# A nanobody interface with a HigB family toxin

The starting design was a nanobody (VHH) of 123 residues, set against a HigB family toxin from a type II toxin-antitoxin system.

Target sequence: MHVISEKMLREFWVVHPDSEAPLRAWSRVVNQAKWKTFADVREAIPHADLVGDLTVFNIGENRYRLIVAVHTNRGKVFVRHVLTHPEYDRGQWKEKPSPPRHQSKTKAPQRKDKPE

Starting nanobody: QVQLQESGGGLVQAGGSLRLTCALSERNSSIVALGWFRQPPGKEREFVASLLLIEGITHYTDSVKGRFTISRDNAENTLYLQMNSLKTEDTAVYYCAAYERYYGRGGYGSLYWGQGTQVTVSS

Predicted starting complex, target first:
């Protein structure tokens, strides 16, 4: 499966450093997987939970929730949210979407994706 | 639209202390995490510390544990890094960062950076 976007995972773990190793491990499993059904997802990752049309994963010993849309017909997994457990419990990720806020001017320090 | 401005950098002798300050714009309650990073000369930027605002949890890289303290003044919308027992290895440009949460259809956060402040620790 192709994960869209791994940038969202990387930006999350920049400030949640204990999430990097388990998110990288999750990404490796998904990138090597060929899922056709939700049963395939749960076979690979037993704690996976189906909530409506979204799939929820526990990350980092239940400290984090990864919420994705699995498109088996396209071989893609769309990252929707990466949340702490308290953020997930607040339930705002289920609410009607607000428009995103754009920031285009900030000079970011150089960030490099590590190959692994 | 969050903007970040670091201050408090400078030249200090080994064993000394500095306090870095990051002023955030007042316009954003969507910030859920704050952090400090540093770029030593000729090296990649590295994680120093973070503060998860909802959880009240802090993280530190091992090399600064017990010497550096991340804290926040919510009333002044300011992030701090208290740096004690400084070593020459702490010489770097220090950056503050803010992680803003979005709950839209694309469902992601945005990471915003300050301009950096130079810290130089002489022996």
């Amino acid at each position: 499966m192709h994960v869209i976007s791994e940038k969202m995972l990387r930006e999350f773990w920049v400030v949640h450093p204990d999430s990097e190793a388990p998110l990288r491990a999750w990404s490796r499993v998904v990138n090597q997987a060929k899922w056709k059904t939700f049963a395939d997802v749960r076979e690979a990752i037993p704690h996976a939970d189906l909530v409506g049309d979204l799939t929820v994963f526990n990350i980092g010993e239940n400290r984090y929730r990864l919420i994705v849309a699995v498109h088996t017909n396209r071989g893609k997994v769309f990252v929707r949210h990466v949340l702490t457990h308290p953020e997930y419990d607040r339930g705002q990720w289920k609410e009607k979407p607000s428009p995103p806020r754009h920031q285009s001017k900030t000079k970011a320090p150089q960030r490099k994706d590590k190959p692994e | 639209q969050v903007q970040l401005q670091e201050s408090g950098g400078g030249l200090v002798q080994a064993g000394g202390s500095l306090r870095l300050t990051c002023a955030l714009s007042e316009r954003n309650s969507s910030i859920v995490a704050l952090g400090w990073f540093r770029q030593p000369p000729g090296k990649e930027r590295e994680f120093v510390a973070s503060l998860l605002l909802i959880e009240g949890i802090t993280h530190y890289t091992d090399s600064v544990k017990g010497r550096f303290t991340i804290s926040r003044d919510n009333a002044e919308n300011t992030l701090y890094l208290q740096m004690n027992s400084l070593k020459t290895e702490d010489t770097a440009v220090y950056y503050c960062a803010a992680y803003e949460r979005y709950y839209g259809r694309g469902g992601y956060g945005s990471l915003y950076w300050g301009q950096g402040t130079q810290v130089t620790v002489s022996s």

Numbering runs sequentially along each chain and follows no antibody scheme. All structures and effects described here were predicted by a model, and none was tested experimentally.

The nanobody covered two patches of the target. On the first, a helix and loop spanning Met8 to Pro17, it placed Ala33 of CDR1, Ser50, Leu52 and His59 of CDR2, Tyr99, Tyr108 and Leu111 of CDR3, and the framework residues Phe37, Phe47 and Trp113. On the second, a strand and helical stretch spanning Arg80 to Trp93, it placed Ile54, Glu55, Arg101 and Tyr103. Each mutant was compared with its parent, the best design up to that point.

## CDR2 and CDR1 near target His16 and Glu87

Leu52Thr, in CDR2, was predicted to diminish binding and was dropped. Leucine had packed against target His16, whereas threonine only grazed it. The pose shifted, and binder Tyr99 also lost its contact with His16. In this parent, the shorter, more polar side chain apparently covered the histidine less well.

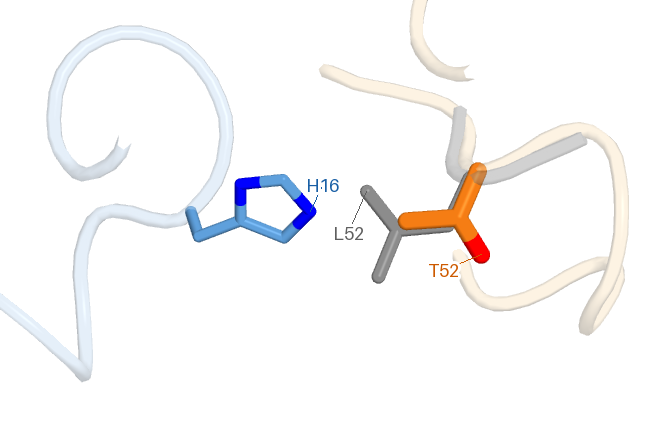
Leu52Thr beside target His16, with the old binder laid onto the new pose, the old side chain in gray, the new one in orange and the target in blue. The close-ups each come from a single predicted structure, whose polar contacts are dashed; the description keeps to bonds found in a majority of the models.

Val32Thr, in CDR1, left predicted binding about the same, so valine stayed. These similarly shaped residues both brushed target Glu87. The pose shifted, and binder Tyr103, Gly104 and Arg105 gained hydrogen bonds to target Glu87, Gln92 and Glu95, respectively. Binder Tyr99 and Tyr108 meanwhile came away from target His16 and Met8, so gains and losses may have cancelled.

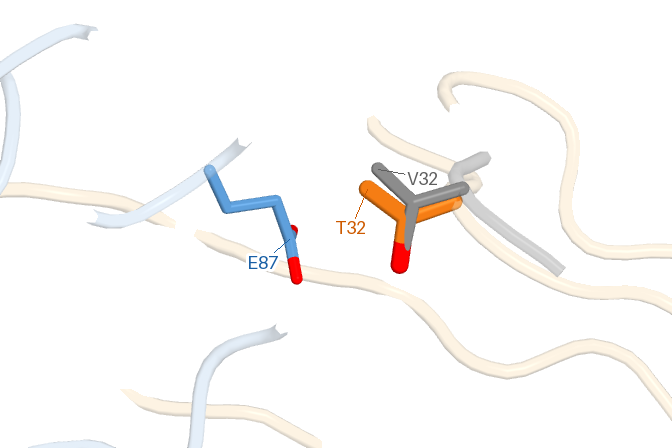
Val32Thr beside target Glu87.

Leu52Ser was predicted to diminish binding greatly, and leucine was retained. Serine made no lasting target contact, and binder Tyr99 again lost target His16. Binder Glu55 moved away from the like charge of target Glu87 but gave up its hydrogen bond to target Thr84. A new hydrogen bond from binder Tyr103 to Glu87 apparently could not offset the lost packing.

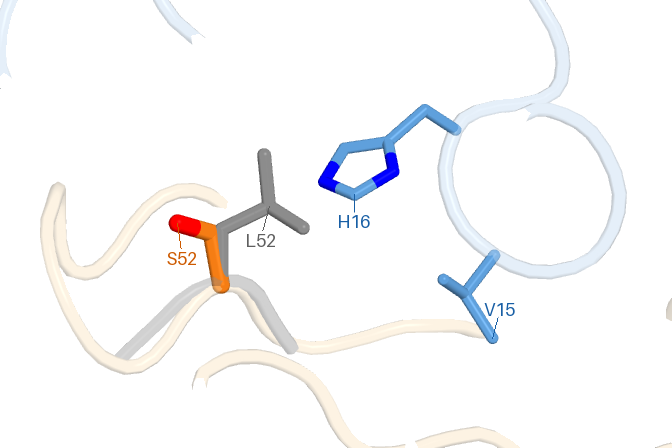
Leu52Ser with target Val15 and His16.

## CDR3 across both patches

Tyr102Arg was predicted to boost binding, and this mutant became the parent. The tyrosine had lightly touched His81 and Arg101 of the target, and the arginine kept only the faint contact with His81. An aromatic ring had given way to a flexible, charged side chain at a peripheral site, but the contacts did not explain the gain.

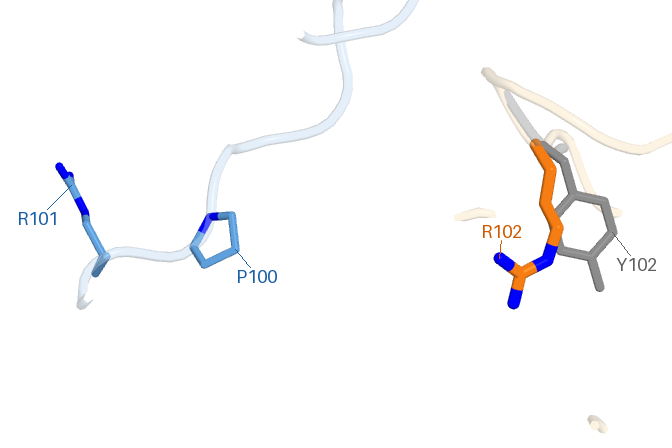
Tyr102Arg with target Pro100 and Arg101.

Gly109Ser was predicted to diminish binding in this parent and was set aside. Glycine had skimmed target Glu11, and serine skimmed both Met8 and Glu11. Elsewhere, binder Arg101 gained packing against target Glu87, while binder Phe37 and His59 lost theirs against target Val15 and Pro17. The cost may have come from a looser fit over the first patch.

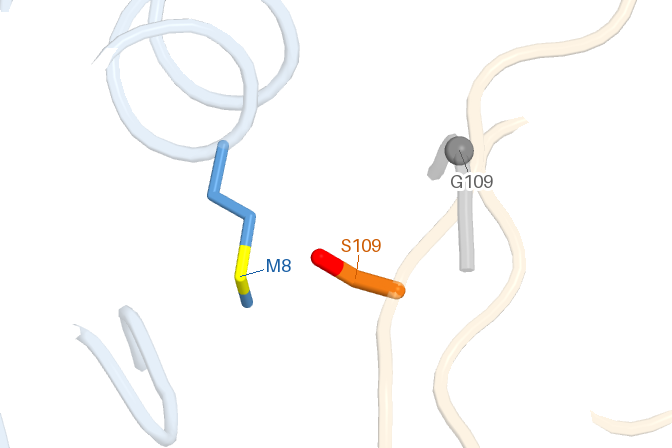
Gly109Ser near target Met8, with the old binder laid onto the new pose.

The double mutant Ile54Val/Tyr99Ser was predicted to diminish binding sharply, and neither edit was kept. In CDR2, the smaller valine lay against target Pro86 and Glu87, where isoleucine had met Glu87 and Arg90. In CDR3, tyrosine had spread across target Glu11, Phe12, Val15 and His16, but serine scarcely reached Val15. Binder Val32 gained target Glu87, and binder His59 lost target Pro17. Removing the broad ring seemed the likelier cause, although the edits were not separated.

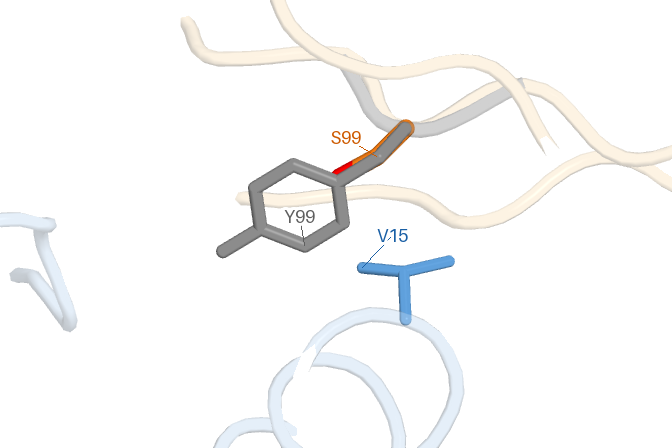
Tyr99Ser near target Val15, with the old binder superimposed on the new pose.

Gly107Ser made little difference to predicted binding and was not adopted. Glycine had no stable target contact in this parent, while serine formed a backbone hydrogen bond to target His81. Binder Tyr99 lost its packing against target Glu11, perhaps offsetting that gain.

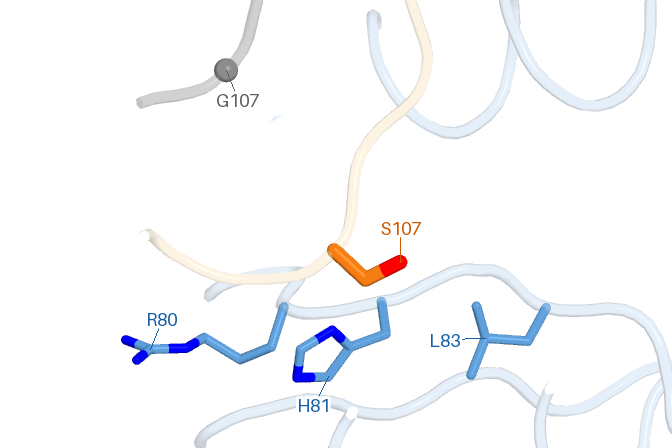
Gly107Ser with target Arg80, His81 and Leu83, the old binder laid onto the new pose.

Tyr99Leu was predicted to diminish binding, so tyrosine stayed. Leucine held on to target Val15 but gave up Glu11, Phe12 and His16, and binder His59 lost target Pro17. This single edit suggested that hydrophobicity was not enough here: the site seemed to need the reach and flat face of the ring.

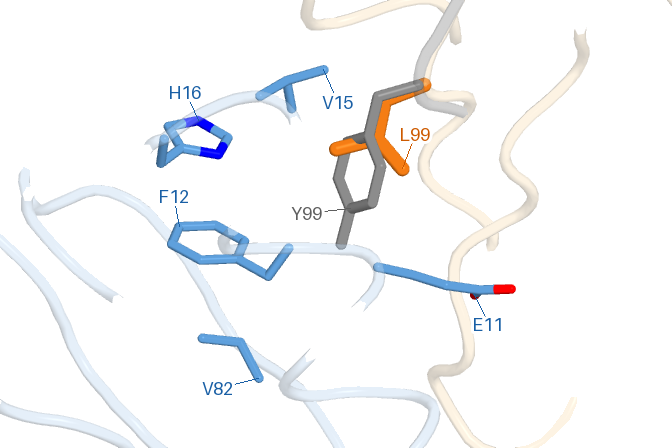
Tyr99Leu among target Glu11, Phe12, Val15, His16 and Val82.

## CDR2 and the neighbouring loops

Together, Leu34Met/Leu52Thr were predicted to boost binding, and both entered the parent. In CDR1, Met34 just reached target Val15, where leucine had made no regular contact. Thr52 again reduced the packing against target His16 to a light touch, and binder Phe37 and Ile54 lost target Val15 and Glu87. These contacts did not account for the gain. Leu52Thr alone had been unfavourable in the starting design, so Met34 or the inherited Arg102 may have altered its effect, but Leu34Met was never tried alone.

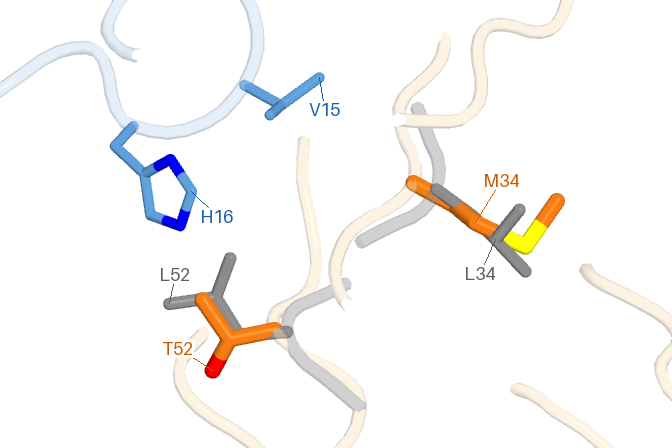
Leu34Met/Leu52Thr with target Val15 and His16.

With His59Tyr, in CDR2, predicted binding was essentially unchanged, and histidine remained. Both rings rested on target Pro17 and Asp18, and tyrosine added hydrogen bonds to target Asp18 and Tyr64. Such bonds often merely replace bonds to water, which may be why they brought no clear benefit.

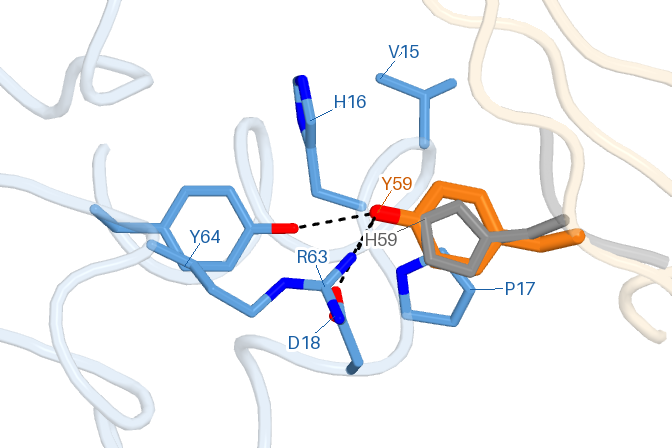
His59Tyr with target Val15, His16, Pro17, Asp18, Arg63 and Tyr64.

Met34Lys was predicted to be about neutral and was not carried forward. Lysine, like methionine, only grazed target Val15, suggesting that the interface did not depend on methionine in particular.

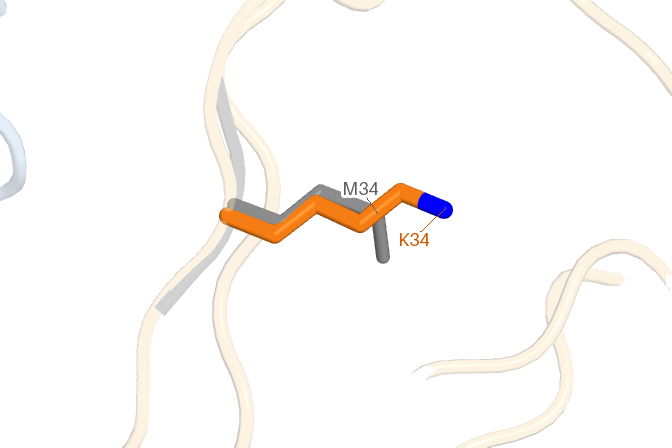
Met34Lys, with no target residue close enough to be drawn.

Glu55Asp/Arg105Pro had no appreciable effect on predicted binding, and the parent stood. Glu55 had hydrogen-bonded to target Thr84 and packed against Thr84 and Pro86, close to the like charge of Glu87. The shorter aspartate only brushed Pro86. In CDR3, proline exchanged arginine's faint contact with target Arg80 for packing against target Pro97, while binder Val32 and Ile54 gained target Glu87 and Pro86. The edits could have been individually neutral or mutually compensating.

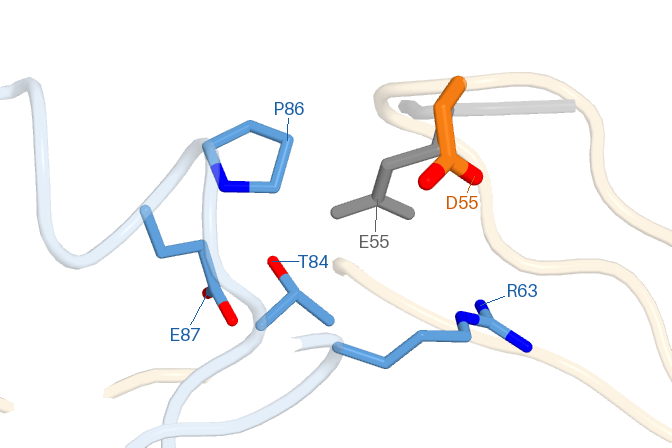
Glu55Asp with target Arg63, Thr84, Pro86 and Glu87.

Gly109Ser, now made in the parent carrying Met34 and Thr52, was predicted to boost binding and was kept. Glycine and serine both lay at the fringe of target Met8 and Glu11, but neighbouring binder Tyr108 gained packing against target Arg80 and His81. Serine restricts the backbone more than glycine does, and may have nudged the loop in a way that suited this parent but not the earlier one. The same edit could thus help or hurt depending on its background.

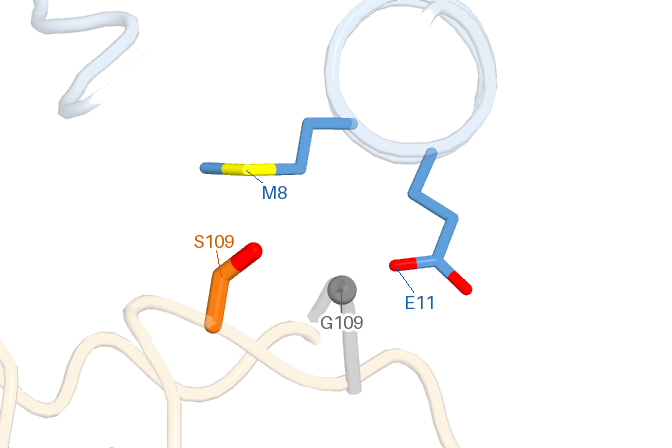
Gly109Ser beside target Met8 and Glu11.

Thr52Gly was predicted to diminish binding and was discarded. The remaining touch on target His16 vanished, and binder Tyr108 lost target Arg80, although binder Ile54 regained target Glu87. As with serine at position 52, binder Glu55 lost its hydrogen bond to target Thr84. Very small residues here may have left CDR2 poorly supported.

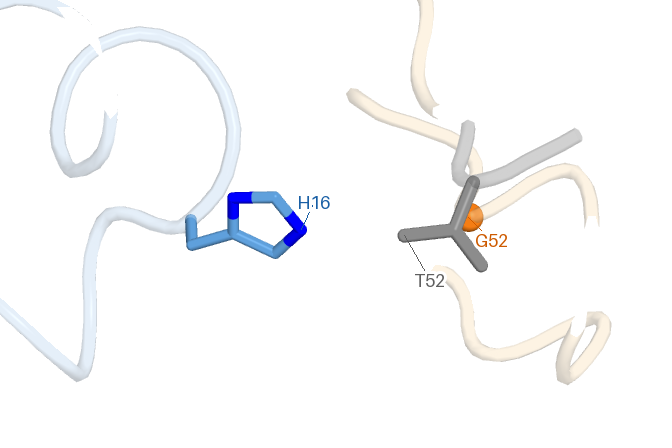
Thr52Gly beside target His16.

## CDR3 and CDR2 around the target's strand and helices

Arg101Tyr, in the binder's CDR3, was predicted to boost binding and gave the new parent. Arginine had formed a salt bridge with target Glu87 and a hydrogen bond to the backbone of target Val82. Tyrosine gave up both, kept the packing against target Leu83 and hydrogen-bonded to target His81. Binder Tyr103 also settled onto Leu83, and binder His59 gained a hydrogen bond to target Asp18. Binder Glu55 left target Thr84 and the repulsive Glu87 for a salt bridge with Arg90, while binder Tyr108 lost target Arg80. The benefit probably reflected this wider rearrangement as well as the ring's own fit.

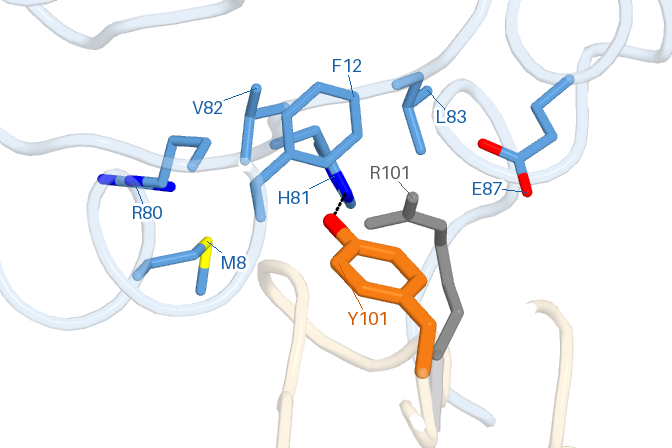
Arg101Tyr with target Met8, Phe12, Arg80, His81, Val82, Leu83 and Glu87.

Glu55Asp/Tyr99Asn was predicted to diminish binding, and both edits were dropped. Aspartate still met target Pro86 but lost the salt bridge to Arg90, and asparagine kept target Val15 but lost Glu11 and Phe12. Binder His59 lost its bond to target Asp18, though binder Ile54 gained packing against target Pro86, Glu87 and Arg90. Either shortened side chain could have been responsible, but the result agreed with the other replacements of Tyr99.

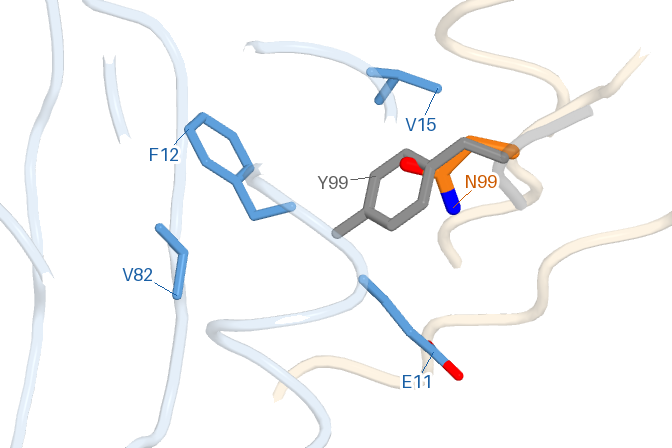
Tyr99Asn with target Glu11, Phe12, Val15 and Val82.

Tyr103Pro, also in CDR3, was predicted to diminish binding, leaving the parent in place. Tyrosine had spanned target His81, Leu83, Gln92 and Trp93, whereas proline reached only Gln92. Binder Gly107 also lost its backbone hydrogen bond to His81. Proline was probably too small for this partly aromatic surface, and its rigidity may have disturbed the loop.

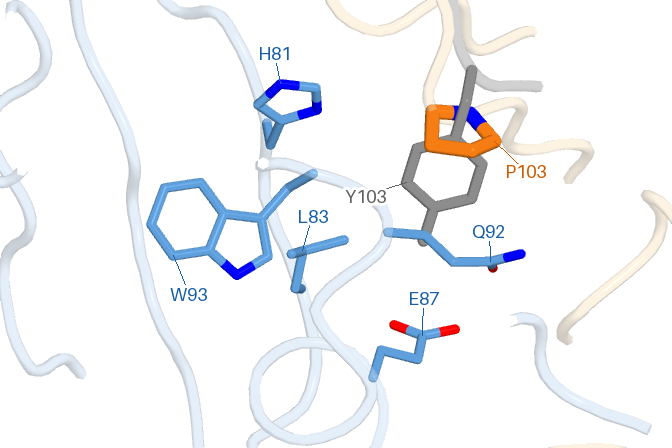
Tyr103Pro with target His81, Leu83, Glu87, Gln92 and Trp93.

Gly107Arg was predicted to diminish binding and was not retained. In this parent, the glycine backbone hydrogen-bonded to target His81 and to the backbone of target Arg80. Arginine instead packed against target Met8 and Arg80 and bonded to the backbone of Val79, bringing its positive charge near that of Arg80. Binder Tyr101 gained contacts with Arg80 and His81, while binder Tyr103 lost His81. Since serine had been tolerated earlier, bulk and repulsion seemed likelier causes than a strict need for glycine.

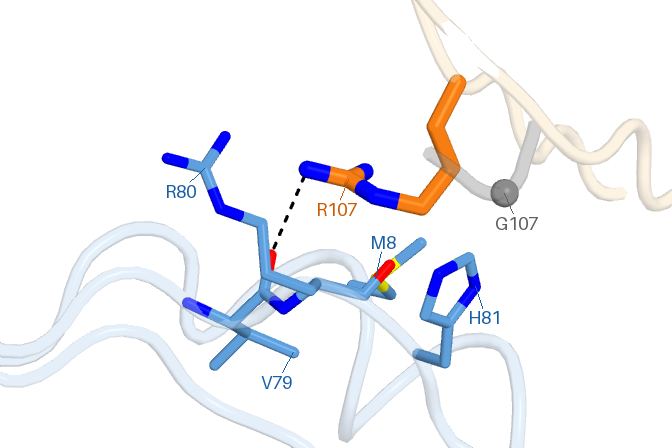
Gly107Arg with target Met8, Val79, Arg80 and His81.

Ile54Gly, in CDR2, left predicted binding much as it was, and isoleucine stayed. It had only skimmed target Arg90, and glycine made no persistent contact, so this side chain apparently contributed little in this parent.

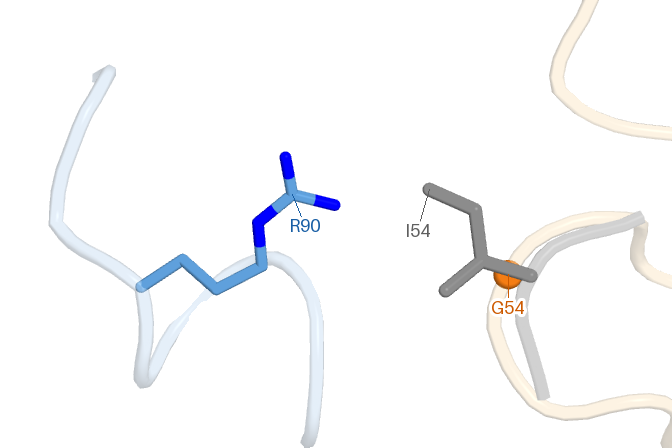
Ile54Gly near target Arg90.

## The interface as a whole

The best design carried Leu34Met/Leu52Thr/Arg101Tyr/Tyr102Arg/Gly109Ser. Together these edits were predicted to boost binding greatly over the starting design, and the interface was modelled with confidence.

Final nanobody: QVQLQESGGGLVQAGGSLRLTCALSERNSSIVAMGWFRQPPGKEREFVASLTLIEGITHYTDSVKGRFTISRDNAENTLYLQMNSLKTEDTAVYYCAAYEYRYGRGGYSSLYWGQGTQVTVSS

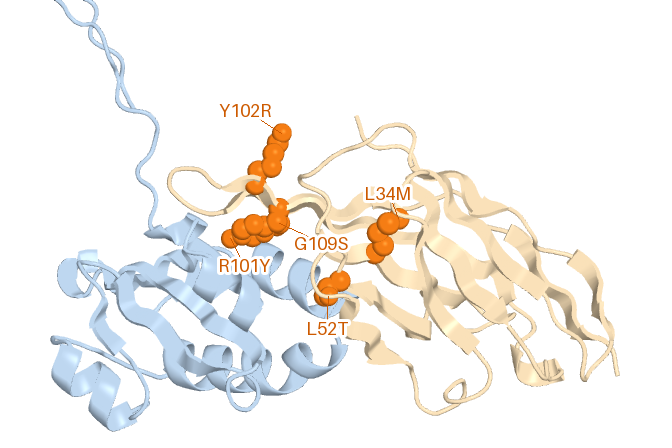
The whole final complex, with the target in pale blue, the binder in pale orange and the side chains that differ from the start as orange spheres.

The predictions favoured aromatic CDR3 side chains on both patches: Tyr99 across target Glu11, Phe12 and Val15, Tyr101 against target His81 and Leu83, and Tyr103 extending from that pair to target Gln92 and Trp93. They also favoured a small residue at binder position 107, where the glycine backbone bonded to the target strand.

Around these, binder Glu55 paired with target Arg90, His59 with target Asp18, and Ser109 with target Glu11, although that serine helped only once Met34 and Thr52 were present. Binder Arg102 was favoured without an evident contact to explain it. Binder Ala33, Phe37, Phe47, Ser50, Leu111 and Trp113 covered the nonpolar surface of target Val14, Val15 and Pro17, but were never varied.

The predictions argued against smaller, nonaromatic residues at binder position 99, proline at 103, serine or glycine at 52, and a bulky positive side chain at 107 beside target Arg80.